# Side-chain substitutions in a nanobody against a CpXC domain protein

The target was a CpXC domain-containing protein from Lachnospiraceae: MSKHHIEKVTCPSCHHEGDFEVWDSINTVLNPEMKEKVLNQSIFLYTCPNCGETFRLNYPTLYHQMEDLVMIYLVPESEVEKTYEMFYGENALADYRTEKYLNRIVTSANQLIEKIKIFDAGKDGRIN

The starting nanobody, numbered sequentially along its chain, was: QVQLVESGGGSVQAGGSLRLSCAASGSTGGDFEEGWYRQAPGKQRELVAAIFLAFLKLYADFVKGRFTISRDNAKNTVYLQMNSLKPEDTAVYYCKAEYFSFDFVQKDGDYWGQGTQVTVSS

The predicted pose of the binder on its target:
Amino acid sequence: MSKHHIEKVTCPSCHHEGDFEVWDSINTVLNPEMKEKVLNQSIFLYTCPNCGETFRLNYPTLYHQMEDLVMIYLVPESEVEKTYEMFYGENALADYRTEKYLNRIVTSANQLIEKIKIFDAGKDGRIN
Amino acid sequence: QVQLVESGGGSVQAGGSLRLSCAASGSTGGDFEEGWYRQAPGKQRELVAAIFLAFLKLYADFVKGRFTISRDNAKNTVYLQMNSLKPEDTAVYYCKAEYFSFDFVQKDGDYWGQGTQVTVSS
């Protein structure tokens, strides 16, 4: 199940407080519309309702392309080592589902989108 | 301001079960990691189980399938179901959470509950 919630945002330009939908995890089978929103980056873009300016607001999220057994973890750079050790360390505490999945750790929206595109192209046999 | 409140500890005979609850209050932001640690007298605090990015469930090796972590999103509460308890599970169990605000540069650090005692007798 995809998980999402509303966070309050203070506009950096005009200081108006607004609401922004944050996606803690995205499952492409349960919310198929979300893949497009990841690829076009709209899930990370806030448009202030008062002044109309658009700002990037990155946040950690799990991208779960469930139909293809792919999980991509968007995490802060400060958490990469901890995240890697959770999955690949000698004392890794993995959910059994991660053993069946292609798992990737990324630290930016651009990297997330790149990994999705590379995987999809490889699935079609165009990139190996 | 986030507060974590544990409940569900107590005394039980070996082989018994307990269910710990951790209710989060206040504005938490995005869930990055929520979990349970334990500390026995004279020992270091150690990870028991965690939920990562609101999805992935991670367990310490000593759990060996006996414990299950879960979350009720509507109640903003994390549970630890502990089955087949052993005397070596005796410890204070702490709820821990880590949340992120936007832009990754504003990490709020760790939030900890006050702890709940679990005692398993022979």

All structures and effects described here were computed, not measured, with each design judged at its predicted binding interface.

## F52->W

The first mutant, F52->W in CDR2, ranked far lower than the starting design. The phenylalanine had rested against target Y73 and the helical residues T83, M86 and F87. With tryptophan, no reliable binding pose emerged, suggesting that the larger indole ring did not fit between strand and helix.

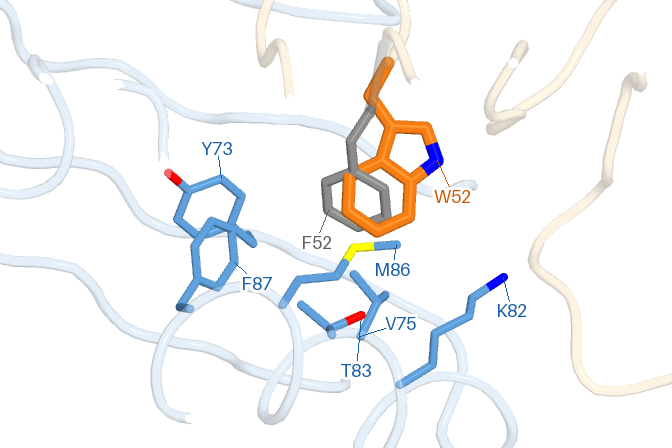
F52->W overlaid on the earlier pose near target Y73, T83, M86 and F87, with the old side chain gray, the new one orange and target residues blue. Throughout, dashed lines are the polar contacts of just the one model drawn; the text follows the consensus of the predictions, so the two can differ.

## D31->Q

Predicted affinity increased with D31->Q in CDR1, and this mutant became the incumbent. Aspartate had formed a salt bridge with target K3. Glutamine hydrogen-bonded to that lysine and also packed against target H5, so its extra reach may have outweighed the loss of charge. Elsewhere, binder F55 gained contact with target Y96, while binder F52 lost target Y73 and T83, and binder L58 lost target A94.

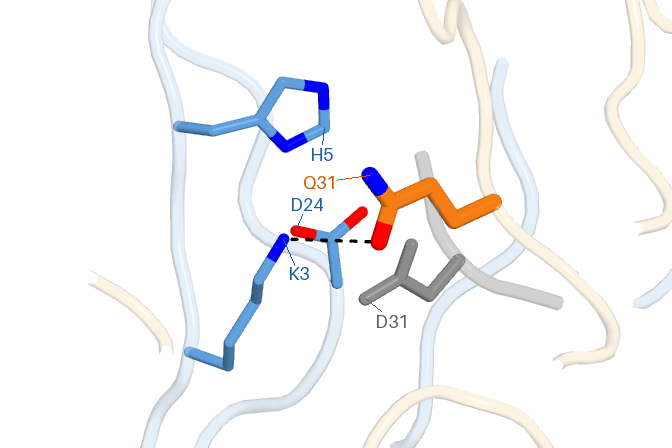
D31->Q beside target K3, H5 and D24.

## D103->I

The CDR3 substitution D103->I was disfavored by the calculation. Aspartate had only grazed target N58, and isoleucine found no lasting partner. Binder F104 lost contact with target V75, and binder F55 with target Y96. The cost was probably indirect, perhaps because a branched, nonpolar residue altered the loop's shape.

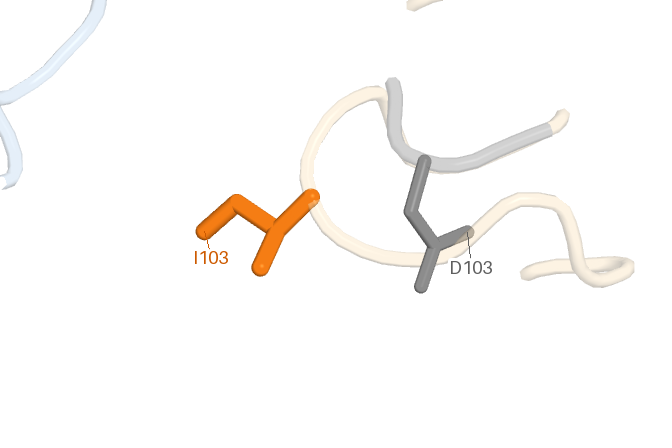
D103->I, with no target residue near enough to be drawn.

## L56->F

A large predicted loss followed L56->F in CDR2. Leucine had packed against target Y73 and F87; phenylalanine kept both and added L62, M71, L93 and Y96. However, binder L53 lost target T61 and L62, and binder F102 lost its backbone hydrogen bond to target N58. The ring apparently made its contacts at the expense of the surrounding fit.

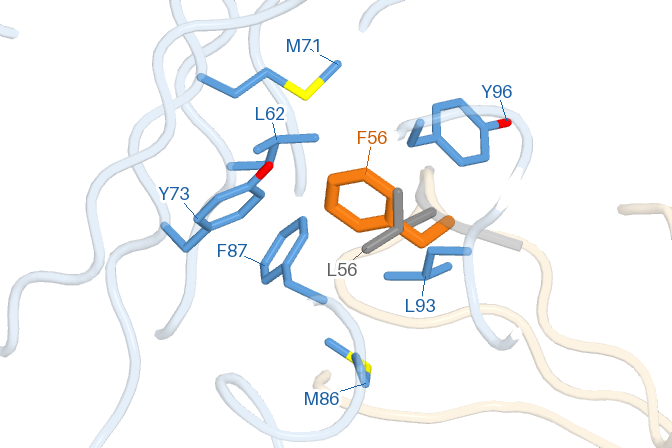
L56->F among target L62, M71, Y73, F87, L93 and Y96.

## F32->P

With F32->P in CDR1, the modelled interface deteriorated severely. Phenylalanine had lain against target V75 and the helical residues E79 and K82, whereas the proline mutant could not be placed with confidence. Proline both removes the aromatic surface and constrains the backbone, and either change could have been responsible.

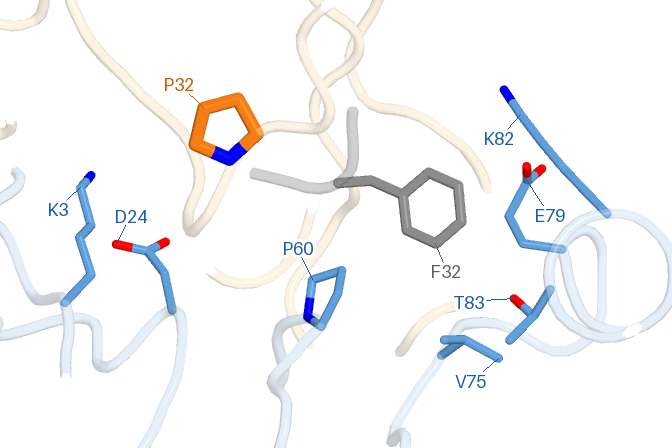
F32->P superimposed on the earlier pose, near target V75, E79 and K82.

## F102->P

Predicted affinity fell sharply with F102->P in CDR3. Phenylalanine had contacted target E7, V9, F20, V22, L57 and Y59, a largely hydrophobic patch, while its backbone hydrogen-bonded to target N58. Proline, which is compact and lacks an amide hydrogen, retained only F20. Binder F104 took up a backbone bond to N58, but this evidently could not replace the lost packing.

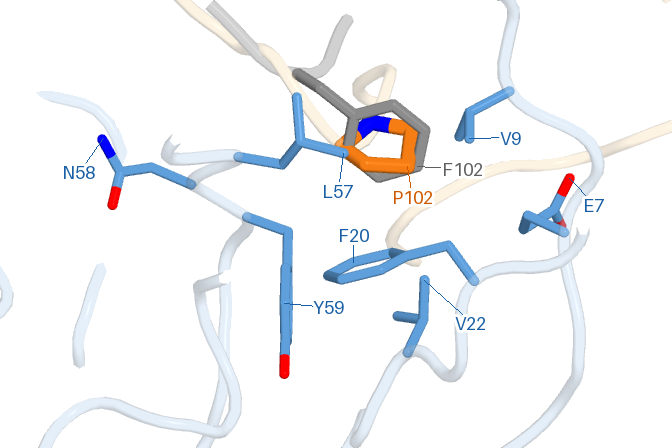
F102->P with target V9, F20, V22, L57, N58 and Y59.

## L53->I

The CDR2 mutant L53->I ranked far below the incumbent. Leucine had nestled against target P60, T61, L62 and Y73, but its isomer yielded no dependable pose. Isoleucine is similarly hydrophobic but branches closer to the backbone, which suggests that this site was sensitive to shape.

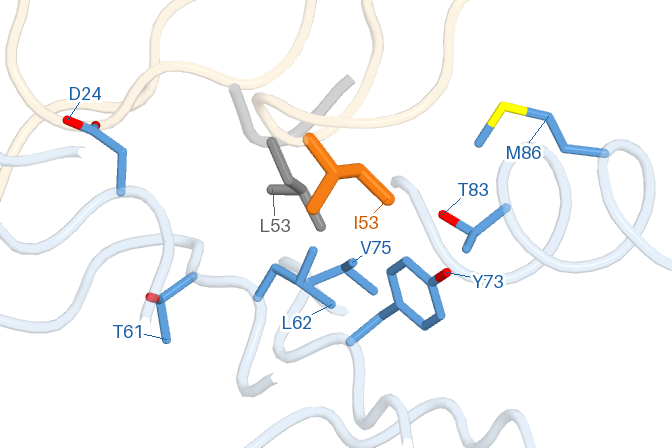
L53->I near target T61, L62 and Y73.

## A54->P

The calculation strongly disfavored A54->P in CDR2. Proline packed against target K3 just as alanine had, but the adjacent binder L53 lost target P60 and T61, and binder F55 lost target Y96. A rigid ring here may have distorted the loop that positioned both neighbors.

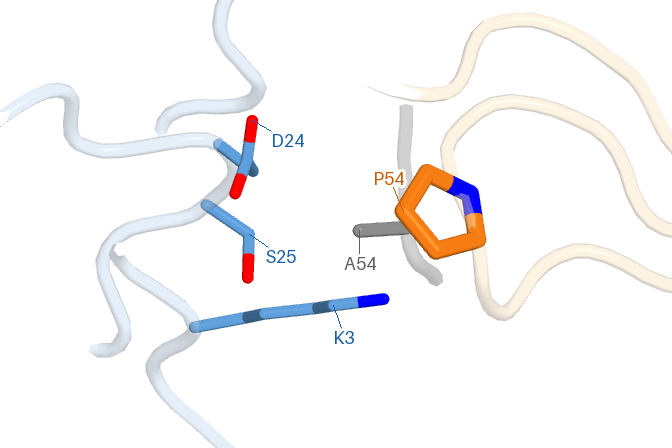
A54->P beside target K3, D24 and S25.

## F102->R

The substitution F102->R brought a large predicted loss. Arginine formed a salt bridge with target E7 and preserved packing on E7, V9 and L57, along with the backbone bond to N58. It gave up target F20, V22 and Y59. As with proline, the likely problem was poorer coverage of the hydrophobic patch, which an ion pair at its edge did not offset.

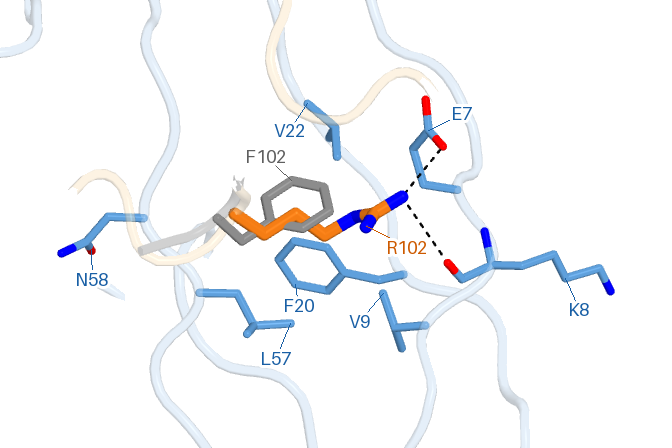
F102->R with target E7, V9, F20, V22 and L57.

## L53->R

The modelled interface deteriorated greatly with L53->R. Arginine hydrogen-bonded to the target backbone at P60, T61 and L74 and still packed on P60 and T61, but lacked leucine's contacts with L62 and Y73. Binder S27 and T28 also lost their hydrogen bonds to target E7. Together with the isoleucine result, this pointed to a site needing a nonpolar side chain of a particular shape.

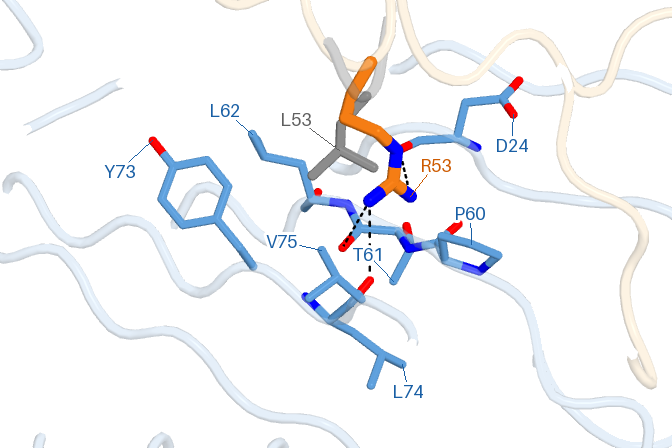
L53->R among target P60, T61, L62, Y73 and L74.

## A54->I

Predicted affinity decreased steeply with A54->I. Isoleucine kept alanine's contact with target K3 and added D24, but binder L53 lost target T61 and binder L58 lost target L93. Both substitutions tried here thus disturbed L53, consistent with a position that had little room for more than a methyl group.

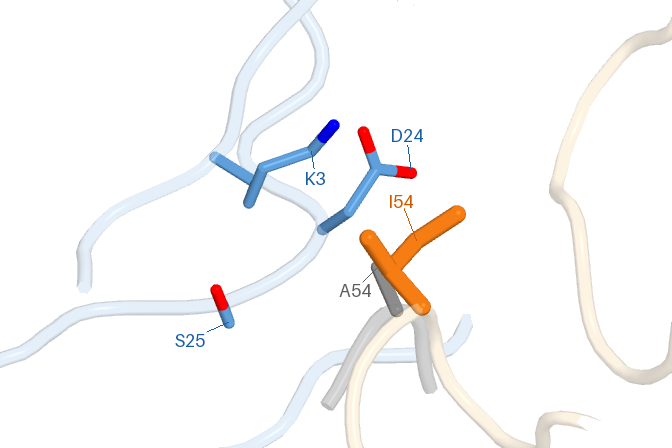
A54->I next to target K3, D24 and S25.

## F100->L

The CDR3 mutant F100->L ranked much lower than the incumbent. Phenylalanine had packed on target P76 and E79, whereas leucine touched P60 and P76. The backbone bond between binder F102 and target N58 disappeared, as did the packing of binder Q31 on target H5 and binder F55 on target Y96. Aromatic rings stack well against proline, and this one may also have steadied CDR3.

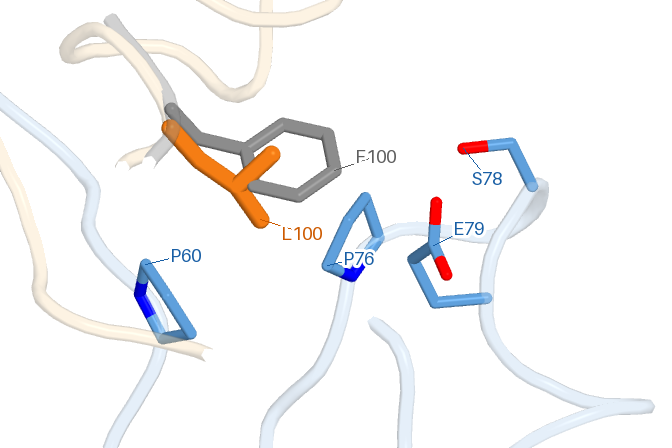
F100->L near target P60, P76, S78 and E79.

## E33->D

The outcome of E33->D in CDR1 was a large predicted loss. Glutamate had formed a salt bridge with K82 on the target helix, and the aspartate mutant had no trustworthy pose. Since the charge was conserved, the shorter side chain may have been unable to reach the lysine properly.

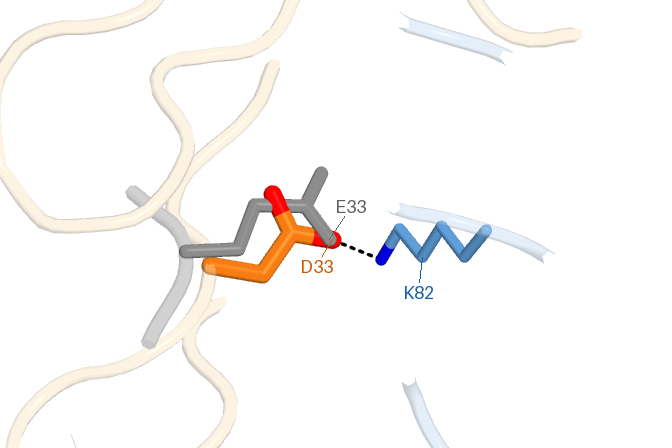
E33->D with target K82.

## T28->Y

Predicted affinity was essentially unchanged by T28->Y in CDR1, and the incumbent was retained. Threonine's side chain had hydrogen-bonded to target H5 and E7. Tyrosine instead packed against H5 and preserved the backbone bond to E7, while binder Q31 lost its own H5 contact. The new packing seemed roughly to balance what was surrendered.

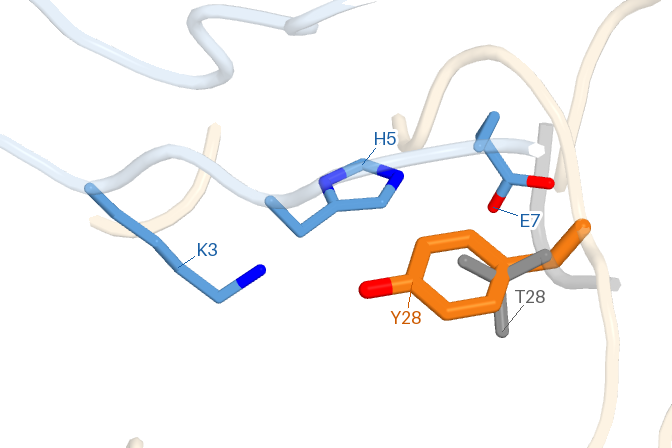
T28->Y alongside target K3, H5 and E7.

## F55->E

The CDR2 substitution F55->E produced a predicted gain and joined Q31 in the new incumbent. Phenylalanine had packed on target L62, H64, M71 and Y96. Glutamate kept only L62 from that set, but formed salt bridges with target K3 and R97. Lying within reach of these basic residues, the position apparently benefited more from complementary charge than from aromatic packing.

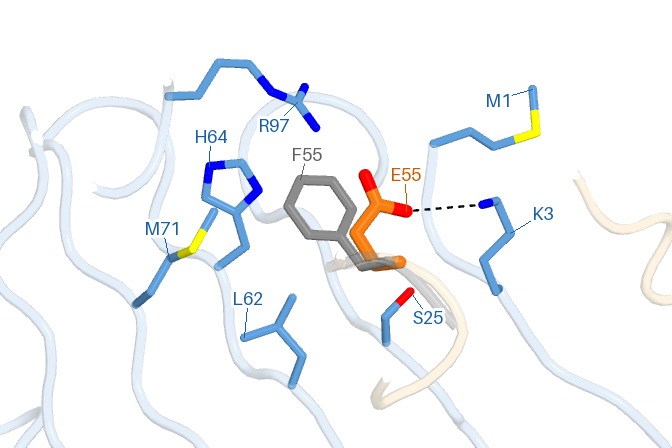
F55->E with target K3, L62, H64, M71 and R97.

## E55->R

Reversing that charge with E55->R lowered predicted affinity. Arginine packed on target S25 and L62 and hydrogen-bonded to H64, but the salt bridges to K3 and R97 were gone. Binder L56 also exchanged target M71 for Y96. The result supported the inference that this basic neighborhood preferred an acid, and E55 was kept.

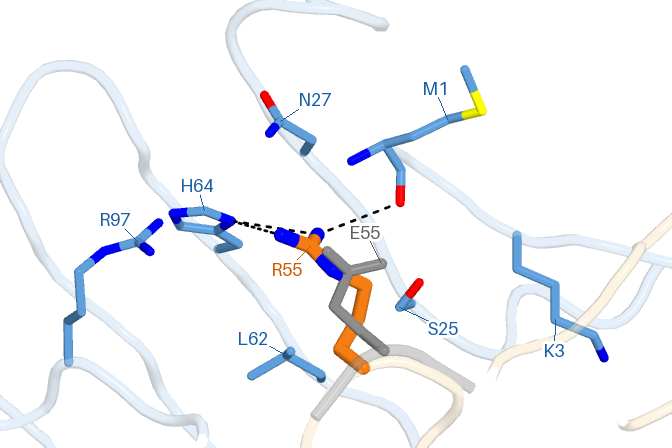
E55->R near target K3, S25, L62, H64 and R97.

## F52->M

The mutant F52->M was heavily disfavored by the calculation. In the incumbent, the phenylalanine packed only on target M86, and methionine did the same, so the contacts did not explain the difference. Given the tryptophan result, both the size and the rigidity of the phenyl ring may have mattered.

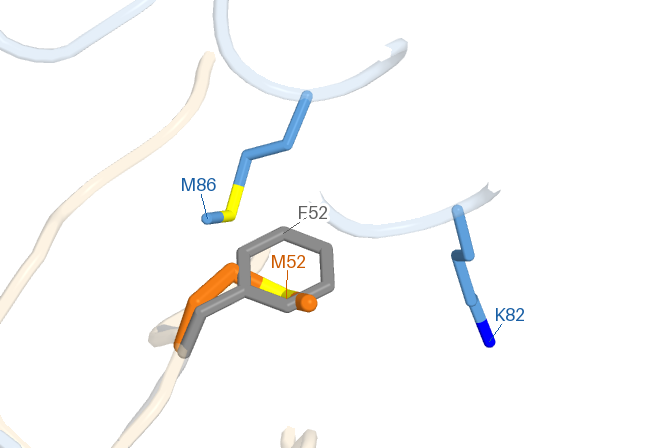
F52->M beside target K82 and M86.

## G29->L

With G29->L in CDR1, the design ranked lower than the incumbent. The glycine backbone had hydrogen-bonded to target H5 and E7; the leucine backbone bonded to K3 instead, and the pose shifted. Binder Q31, F52 and E55 made new contacts with target H5, T83 and H64, respectively, but binder S27 and T28 lost their bonds to target E7. Glycine's flexibility probably helped the loop align with this target strand.

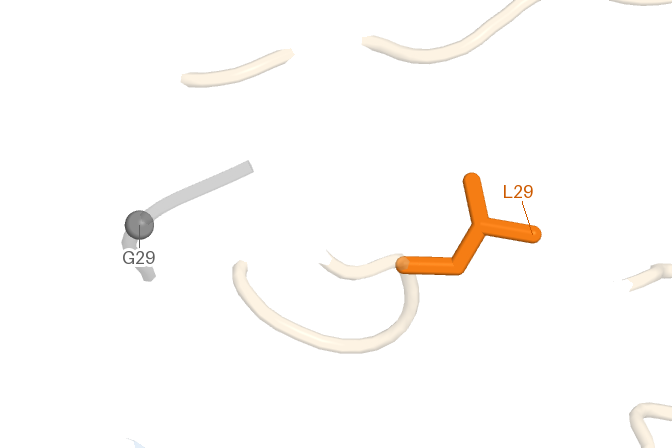
G29->L, with the earlier binder superimposed on the new pose and no target residue close enough to show.

## The final design and the target's preferences

The best design carried D31->Q and F55->E. It ranked far higher than the start, and its interface was predicted with confidence.

Its sequence was: QVQLVESGGGSVQAGGSLRLSCAASGSTGGQFEEGWYRQAPGKQRELVAAIFLAELKLYADFVKGRFTISRDNAKNTVYLQMNSLKPEDTAVYYCKAEYFSFDFVQKDGDYWGQGTQVTVSS

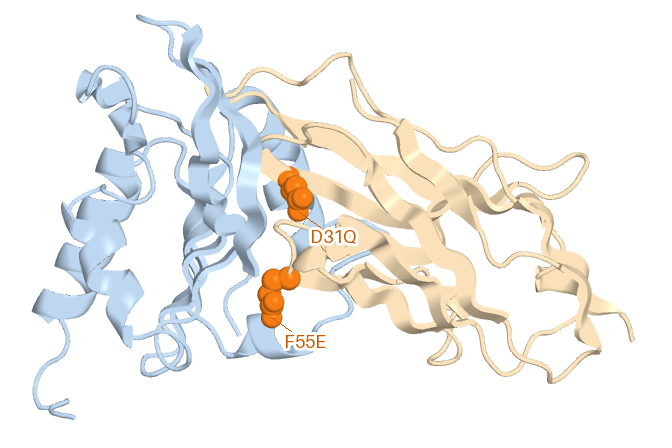
The whole final complex, with the target pale blue, the binder pale orange and the side chains that differ from the start shown as orange spheres.

The predictions favored closely fitted nonpolar side chains across much of the interface. Binder F102 covered the target patch around V9, F20 and V22, F100 lay on P76, F32 on V75 and the adjoining helix, and F52 on M86. Leucines were preferred at binder positions 53 and 56, against target L62 and Y73, with a small alanine at 54. Binder F104 also packed broadly, although it was never varied.

Among polar contacts, the calculation favored glutamate at binder position 33 for target K82, glutamate at 55 for target K3 and R97, and glutamine at 31 beside target H5. Glycine at 29 suited the backbone bonds to target H5 and E7, while position 28 tolerated either threonine or tyrosine, and aspartate was preferred to isoleucine at 103.

The changes to avoid, by these predictions, were proline at binder positions 32, 54 and 102, arginine at 53, 55 and 102, and extra bulk at 29, 52, 54 and 56. Even conservative substitutions at 33, 53 and 100 were costly, and added contacts were no guarantee of a predicted gain when neighboring residues lost theirs.